# Substitutions in a minibinder against acyl carrier protein

The target is the acyl carrier protein of Cohnella cholangitidis.

Target sequence: MQMDSIELKISEIVREMLKVHGNVNLTADQNLFDIGLDSLNAIQLIVRLEEEFDIIIDDDELIFDNFDSIEKIMEIMKNKQAV

Starting binder sequence: NRDDEDRERVRREIRYGFKFAKQLAEDLEESGELDPEEREVYEKSKAFVQRNDGAEEEEEEDREDLEDIFQELAQIIRELRRVRKRRR

In silico complex, binder last:
Amino acid sequence: MQMDSIELKISEIVREMLKVHGNVNLTADQNLFDIGLDSLNAIQLIVRLEEEFDIIIDDDELIFDNFDSIEKIMEIMKNKQAV
Amino acid sequence: NRDDEDRERVRREIRYGFKFAKQLAEDLEESGELDPEEREVYEKSKAFVQRNDGAEEEEEEDREDLEDIFQELAQIIRELRRVRKRRR
């Protein structure tokens, strides 16, 4: 899966989880906890990411700060799907 | 079977919730002496985890019971995060 396709897929999942409507522009560095992410939907987001990318998030990656922006989520996904 | 898929999703959510709660409680304990509010949240989280460890893997649990466990767990995590932020 290519990088821009990964970002788009992550963005779609994030928009669905946070109920971001329409063409609201979410920048990759937007802090998601500032716009509606919380403990409940962050865990749901993580599980959804595992399903959509067919990956496993490791225990040392299970830190809320690792998922607080699309940019950070892309870093995790890139490491799971590298070369 | 949609109901089976939903139960498995909630089980995964609970497993990750337990991992988050355990890690947050350990970090809180390691950060220093706890004030009374921090200790209450810490003890509540430990009691919940001890009482419910493995409950998500029981064959007879239905989706609504699993969702109730997850909601309680998410509230505990929210409390742990709240008290930890105040230490920053």
């Amino acid at each position: 899966m290519q990088m821009d396709s990964i970002e788009l897929k992550i963005s779609e999942i994030v928009r669905e989880m946070l109920k971001v409507h329409g063409n609201v522009n979410l920048t990759a560095d937007q802090n998601l906890f500032d716009i509606g992410l919380d403990s409940l939907n962050a865990i749901q987001l993580i599980v959804r990411l595992e399903e959509e990318f067919d990956i496993i998030i490791d225990d040392d990656e299970l830190i809320f700060d690792n998922f607080d922006s699309i940019e950070k989520i892309m870093e995790i996904m890139k490491n799971k799907q590298a070369v | 079977n949609r109901d089976d898929e939903d139960r498995e999703r909630v089980r995964r959510e609970i497993r990750y919730g337990f991992k988050f709660a355990k890690q947050l409680a350990e970090d809180l304990e390691e950060s220093g002496e706890l004030d009374p509010e921090e200790r209450e949240v810490y003890e509540k989280s430990k009691a919940f985890v001890q009482r419910n460890d493995g409950a998500e893997e029981e064959e007879e649990e239905d989706r609504e019971d699993l969702e109730d466990i997850f909601q309680e767990l998410a509230q505990i995590i929210r409390e742990l995060r709240r008290v930890r932020k105040r230490r920053r």

All the structures and binding effects described here are computed, and none is measured.

## E13I

The E13I mutant is predicted to bind more weakly than the starting design. The binder's Glu13, in helix 1, lies against the target's Ile43 and Val47. Isoleucine keeps both contacts and adds the target's Gln44, but the binder's Phe70 loses Ile43. A hydrophobic side chain looks suited to these neighbours, yet its branched shape may disturb the packing nearby.

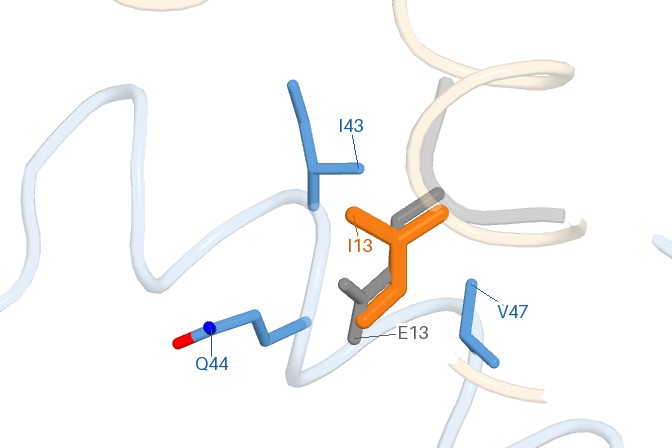
E13I beside the target's Ile43, Gln44 and Val47, with the old side chain gray, the new one orange and target residues blue. Only one of the repeated predictions is pictured each time, with dashes for its possible hydrogen bonds; some don't hold up in repeat predictions, and the text doesn't count them.

## R12I/E13T/A74V

With R12I/E13T/A74V, computed binding goes down sharply. In the incumbent, still the starting design, Arg12 forms a salt bridge with the target's Glu51, Glu13 covers the target's Ile43 and Val47, and Ala74 in helix 3 meets the target's Leu40. The mutant cannot be placed reliably, so its contacts are unknown. Lost charge and added branching are both plausible causes.

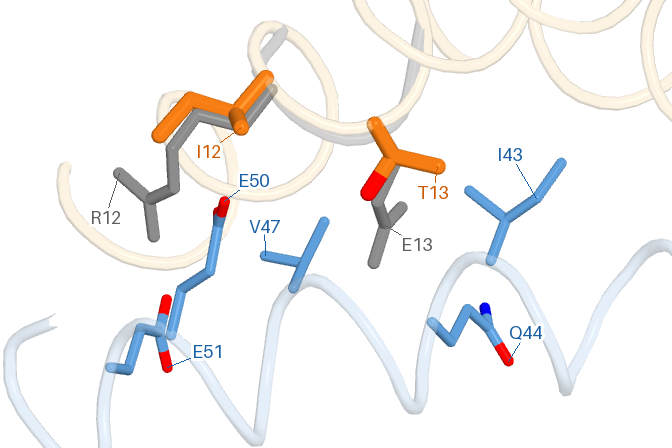
E13T and R12I, laid onto the earlier design's pose, near the target's Ile43, Val47 and Glu51.

## K19V

K19V improves predicted binding and becomes the incumbent. The binder's Lys19, in helix 1, rests against the target's Asp59 and Leu62 and forms a salt bridge with Asp59. Valine keeps both packing contacts, while the binder's Arg15 takes over the bridge. The gain may come from this division of labour, with a compact hydrophobic group beside the leucine and a neighbour supplying the charge.

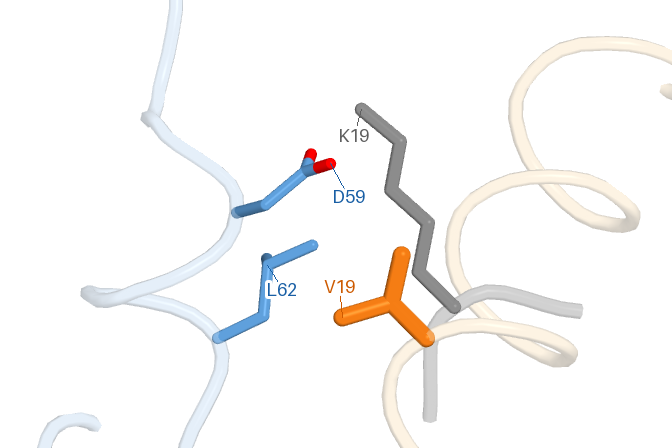
K19V with the target's Asp59 and Leu62.

## F20R/L24H/R81E

Predicted affinity falls steeply for F20R/L24H/R81E. The binder's Phe20 spans the target's Ile43, Ile46, Leu62, Ile63 and Phe64, whereas arginine reaches only Phe64. Binder position 24 trades a glancing contact with Phe64 for one with the target's Ser39. Glu81 in helix 3 hydrogen-bonds to that serine, abandoning the target's Phe33 and Phe64, and the binder's Ile77 loses its contacts too. New polar bonds apparently cannot repay so much lost hydrophobic packing.

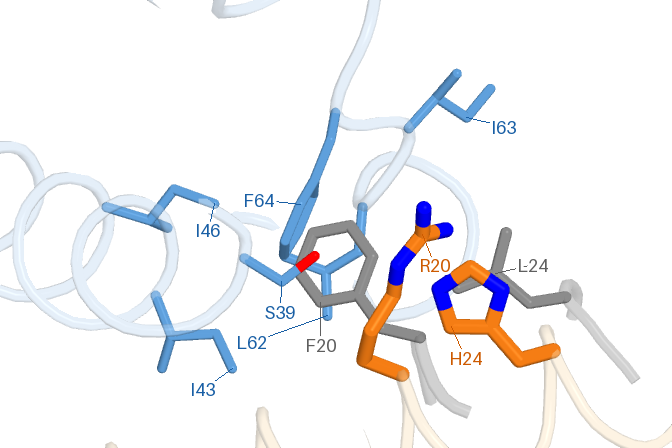
F20R and L24H among the target's Ser39, Ile43, Ile46, Leu62, Ile63 and Phe64.

## R78G/R81Y

R78G/R81Y leaves predicted binding essentially unchanged and is not kept. The binder's Arg78 only grazes the target's Asp38 and Ser39, and glycine makes a backbone hydrogen bond to Ser39. Tyr81 lies against the target's Phe33 and Phe64, as arginine does. The binder's Gln23 and Arg84 gain polar contacts, but its Arg15 and Val19 let go of the target's Asp59, so gains and losses may cancel.

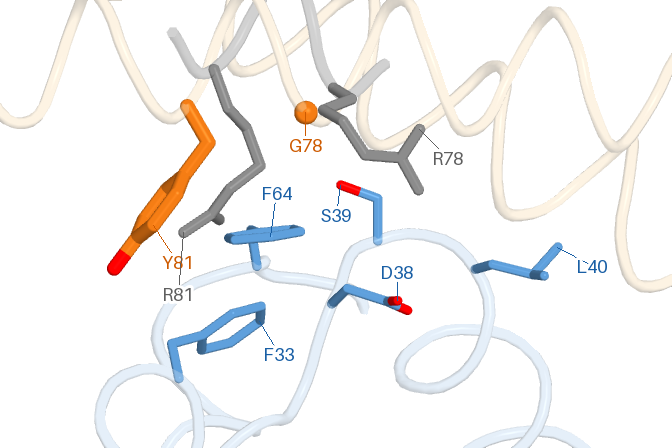
R81Y and R78G near the target's Phe33, Asp38, Ser39 and Phe64.

## G17P

The G17P mutant is far inferior by the score. The binder's Gly17 sits within helix 1, just brushing the target's Ile43, and with proline there the prediction gives no dependable complex. Proline lacks the amide hydrogen needed for helical hydrogen bonding, so it probably distorts a helix that carries much of the interface.

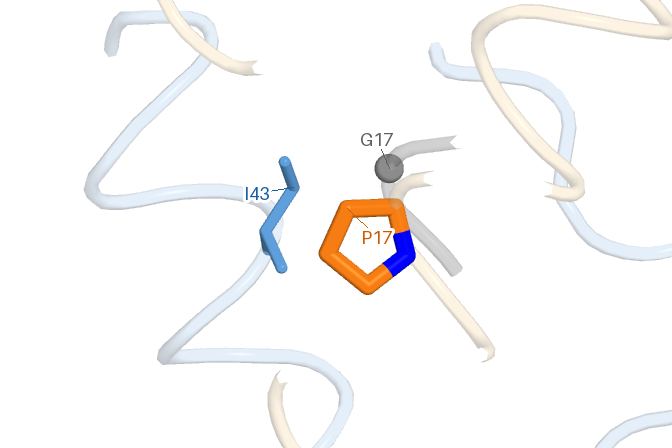
G17P next to the target's Ile43.

## F20V/F70L/R81Y

Computed binding drops a long way with F20V/F70L/R81Y. The binder's Val20 retains the target's Leu62 and Phe64 but gives up Ile43, Ile46 and Ile63. In helix 3, Leu70 keeps the target's Leu40 and loses Ile43 and Gln44, while Tyr81 leaves the target's Phe33 and Phe64 and only skims Asp65. Packing thins at all three sites, which may be too much at once.

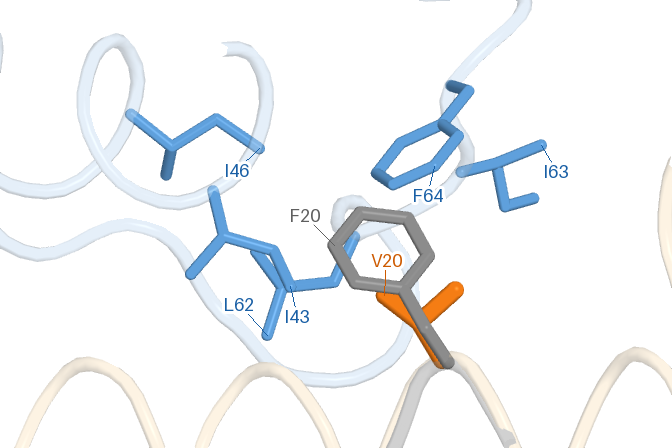
F20V facing the target's Ile43, Ile46, Leu62, Ile63 and Phe64.

## F70L

On its own, F70L makes no clear difference to predicted affinity, and the incumbent keeps Phe70. The ring touches the target's Leu40, Ile43 and Gln44, while leucine touches only Leu40. The binder's Arg12 also gains a salt bridge to the target's Glu51. The ring thus seems dispensable, and this substitution alone does not account for the previous mutant's decline.

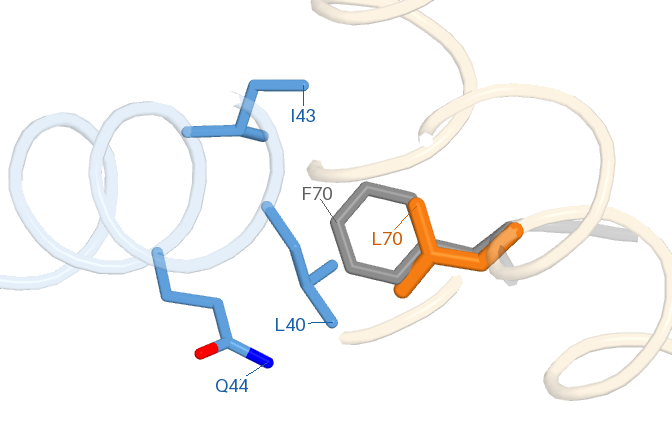
F70L with the target's Leu40, Ile43 and Gln44.

## Y16H/F20I/I77W

Y16H/F20I/I77W is predicted to bind much more weakly. The incumbent's Tyr16 lies across the target's Ile46, Val47, Glu50 and Leu62 and hydrogen-bonds to Glu50. Its Phe20 covers the adjoining hydrophobic patch, and its Ile77 meets the target's Ser39 and Phe64. No trustworthy arrangement emerges for the mutant. Histidine may fall short of tyrosine's reach, or tryptophan may crowd helix 3, but the effects cannot be separated.

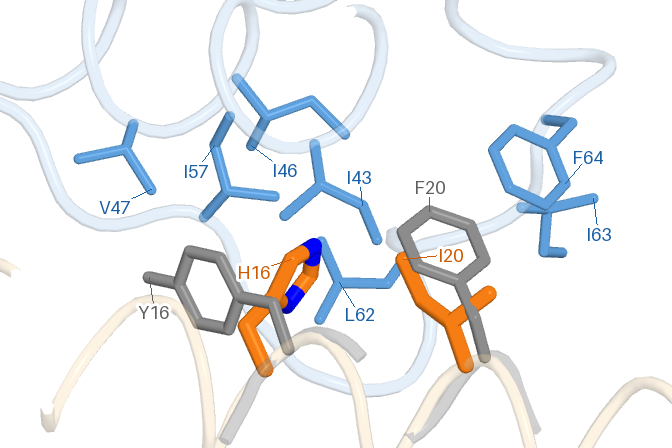
Y16H and F20I, laid onto the earlier design's pose, near the target's Ile43, Ile46, Val47, Leu62 and Phe64.

## R9V/E13D/Q71V

For R9V/E13D/Q71V, predicted binding is greatly reduced. In the incumbent, Arg9 pairs with the target's Glu51, Glu13 contacts the target's Ile43 and Val47, and Gln71 in helix 3 lightly touches the target's Leu40. The mutant's position is too uncertain to read contacts from. One possible cause is that aspartate, being shorter than glutamate, brings its charge closer to the hydrophobic surface.

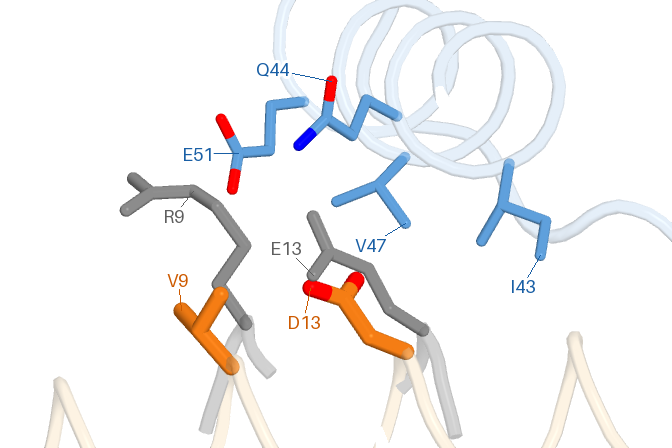
E13D and R9V near the target's Ile43, Gln44, Val47 and Glu51.

## F20W/Q23H/A74M

F20W/Q23H/A74M sends computed binding far down. It enlarges the binder's Phe20 and Ala74, which already press against the target, and replaces the binder's Gln23, which hydrogen-bonds to the backbone of the target's Asp59. The model finds no convincing way to dock this mutant. Crowding is a reasonable guess, though no single substitution can be blamed.

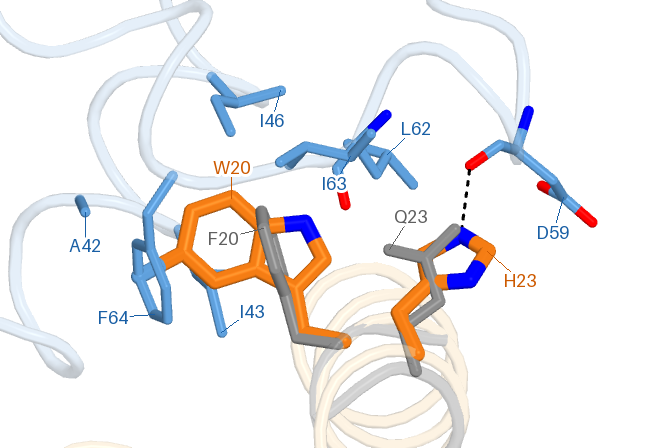
F20W and Q23H near the target's Ile43, Ile46, Asp59, Leu62 and Phe64.

## Q23R/I77A/R78G

Predicted affinity rises with Q23R/I77A/R78G, and all three substitutions enter the incumbent. In helix 1, Arg23 keeps glutamine's hydrogen bond to the backbone of the target's Asp59 and adds one to that of Leu62. Arginine's long reach and multiple donors suit such backbone carbonyls.

In helix 3, Ala77 keeps the target's Phe64 but releases Ser39, Gly78 only grazes that serine, and the binder's Ala74 gains a backbone hydrogen bond to it. Smaller side chains may let the helix settle closer, though the credit belongs to the set.

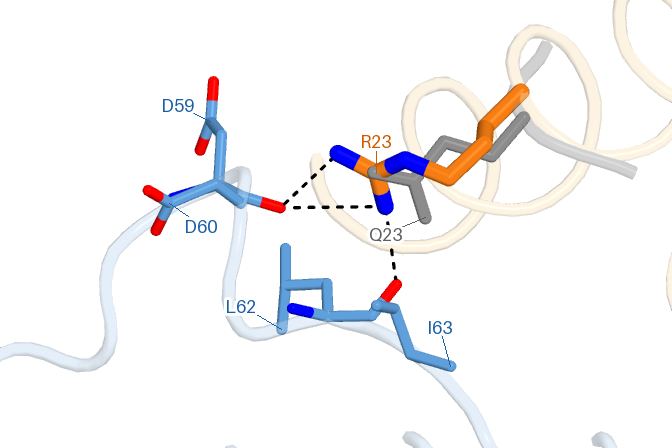
Q23R with the target's Asp59, Asp60, Leu62 and Ile63.

## F20I/R84V

The F20I/R84V mutant is predicted to bind more tightly and becomes the incumbent. The binder's Ile20 holds the target's Leu62 and Phe64 but loses Ile43, Ile46 and Ile63. Binder position 84, in helix 3, has no lasting contact with the target before or after. The contacts do not explain the gain. F20I also appears in an earlier, much poorer mutant, so its effect may depend on the surrounding residues.

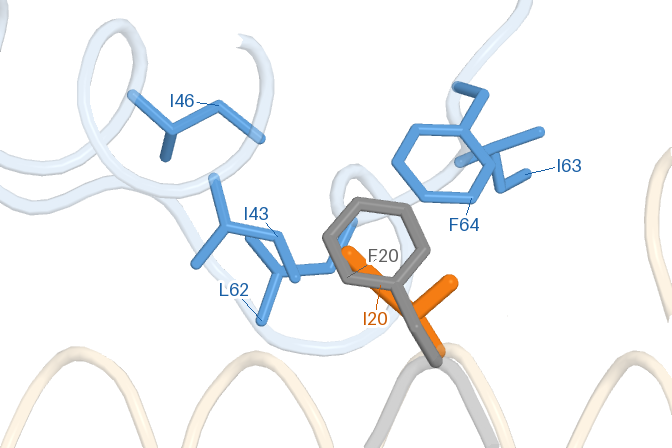
F20I facing the target's Ile43, Ile46, Leu62, Ile63 and Phe64.

## E79R/R81Y

Computed binding holds about level with E79R/R81Y, so the incumbent stays. Binder position 79 does not engage the target with either side chain. Tyr81 preserves the contacts with the target's Phe33 and Phe64 and adds a hydrogen bond to Asp65, while the binder's Arg23 shifts a backbone bond from the target's Leu62 to Asp60. Tyrosine seems able to stand in for arginine here, since both offer a flat surface for aromatic neighbours.

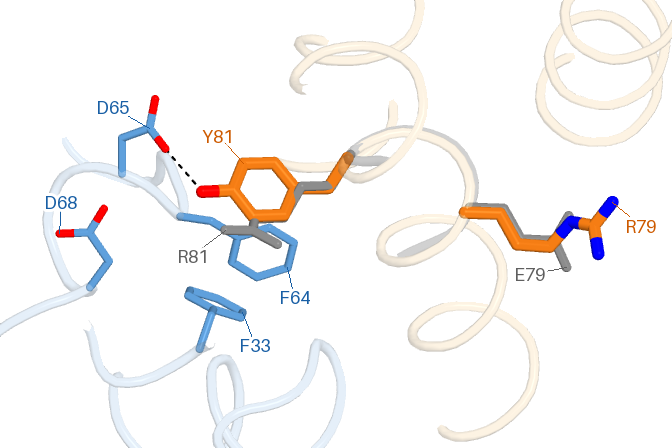
R81Y and E79R with the target's Phe33, Phe64, Asp65 and Asp68.

## R15H/G17A/D62P

R15H/G17A/D62P is inferior to the incumbent by the score. The binder's His15 only brushes the target's Asp59, where arginine makes a salt bridge. Ala17, like glycine, grazes the target's Ile43, and binder position 62, in a loop, stays clear of the target. The binder's Ile20 and Gln71 gain some packing, but the lost bridge may outweigh it, as histidine is shorter and mostly uncharged.

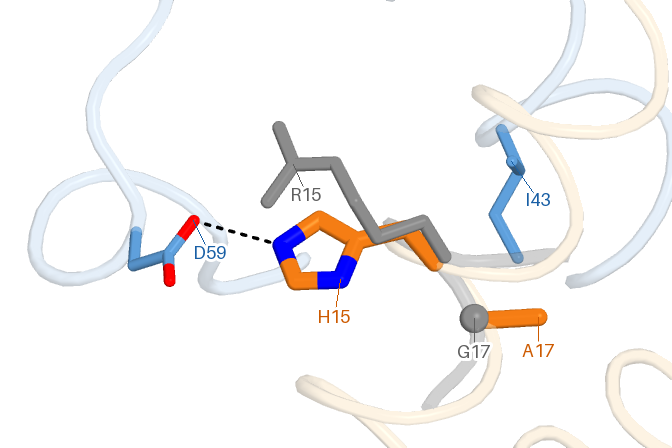
R15H and G17A beside the target's Ile43 and Asp59.

## A74M

A74M alone reduces predicted binding severely. The binder's Ala74 touches the target's Leu40 and bonds through its backbone to Ser39. Methionine keeps both interactions and adds side-chain contact with the target's Ser39 and Ile43. However, the binder's Glu13 loses the target's Val47, and its Phe70 loses Gln44. The extra bulk probably shifts the interface, a reading consistent with both earlier mutants that enlarge position 74.

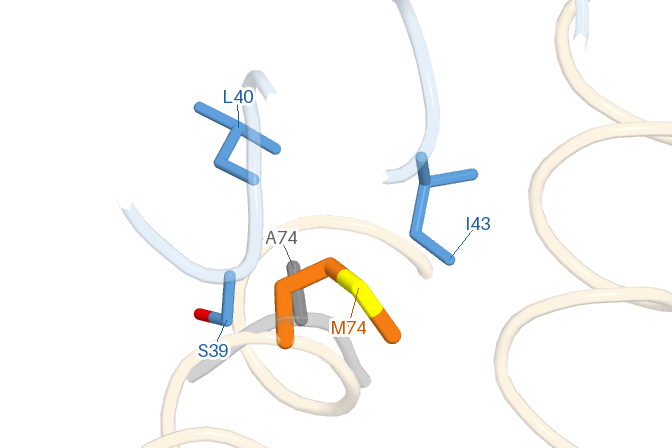
A74M against the target's Ser39, Leu40 and Ile43.

## F70Q/R81I

With F70Q/R81I, predicted affinity falls a great deal. The binder's Gln70 keeps only the target's Leu40, Ile81 keeps the target's Phe64 but loses Phe33, and the binder's Ala77 comes off Phe64. Leucine at 70 sheds the same contacts as glutamine without a clear penalty. Suspicion therefore falls on glutamine's polarity, isoleucine's shorter reach, or both.

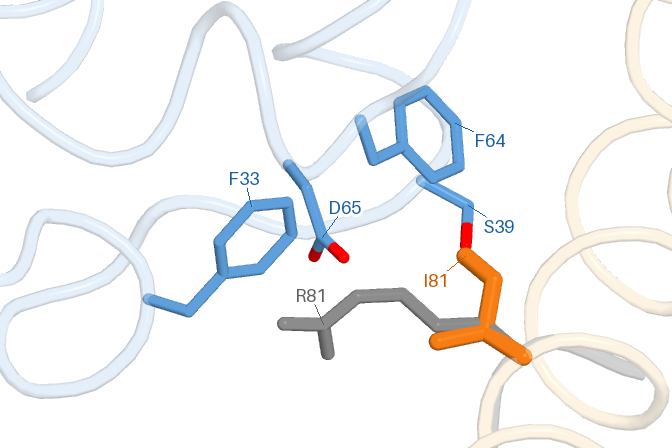
R81I near the target's Phe33, Ser39, Phe64 and Asp65.

## R15H/L24K

The R15H/L24K mutant is predicted to bind far more weakly. The binder's His15 again cannot bridge to the target's Asp59. Leu24, in helix 1, now rests on the incumbent's partner residue Phe64 in the target, and lysine loses that contact. The binder's Lys85 also loses its salt bridge to the target's Asp65. The drop exceeds that of the other His15 mutant, hinting that a charge at 24 suits the aromatic ring poorly.

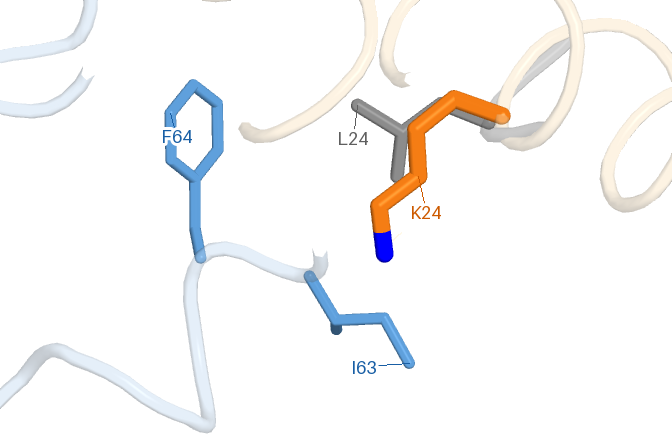
L24K with the target's Ile63 and Phe64.

## R9T

Predicted binding is about unchanged by R9T, which is not adopted. The binder's Arg9, early in helix 1, forms a salt bridge with the target's Glu51, whereas threonine makes only slight contact with Val47 and Glu51. The bridge seems expendable, perhaps because the binder's Arg12 pairs with the same glutamate.

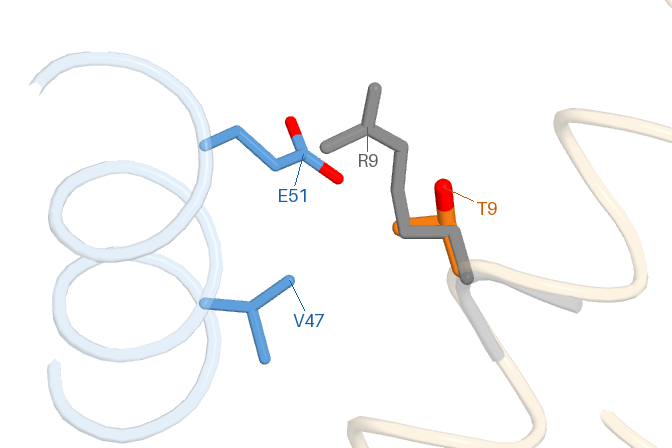
R9T near the target's Val47 and Glu51.

## The resulting design

The best design carries K19V/F20I/Q23R/I77A/R78G/R84V. It is predicted to bind far more tightly than the starting design, and its interface is modelled with confidence.

Final binder sequence: NRDDEDRERVRREIRYGFVIAKRLAEDLEESGELDPEEREVYEKSKAFVQRNDGAEEEEEEDREDLEDIFQELAQIAGELRRVVKRRR

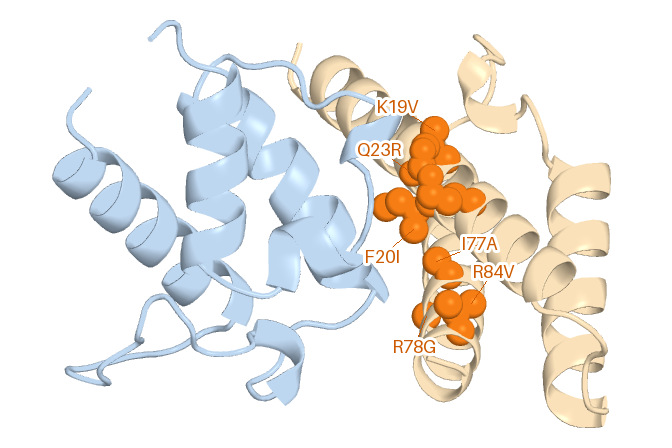
The whole final complex, with the target pale blue, the binder pale orange and side chains that differ from the start as orange spheres.

## What this target wants from a binder

The predictions favor hydrophobic cover for the target's Leu40, Ile43, Ile46, Val47, Leu62 and Phe64. Binder helix 1 supplies Tyr16, which also hydrogen-bonds to the target's Glu50, along with aliphatic residues at 19, 20 and 24. Helix 3 supplies phenylalanine or leucine at 70, and arginine or tyrosine at 81 to reach the target's Phe33 and Phe64.

Around that patch, they favor positive side chains. The binder's Arg12 pairs with the target's Glu50 and Glu51, Arg15 with Asp59, and Lys85 with Asp65, while Arg23 bonds to the target's backbone. The binder's Arg9 matters less. Close to the target's Ser39 and Leu40, small residues fare best: alanine at binder positions 74 and 77, and glycine at 78. Glu13 and Gly17 in the binder are best left alone, since every mutant altering either has lower predicted affinity.

The clearest things to avoid are bulk at binder position 74 and proline at 17. Charge at 20 or 24 and histidine at 15 also look unfavorable, although that evidence comes only from combined substitutions. Additional contacts are no guarantee of tighter predicted binding, because a side chain that touches more of the target can displace its neighbours.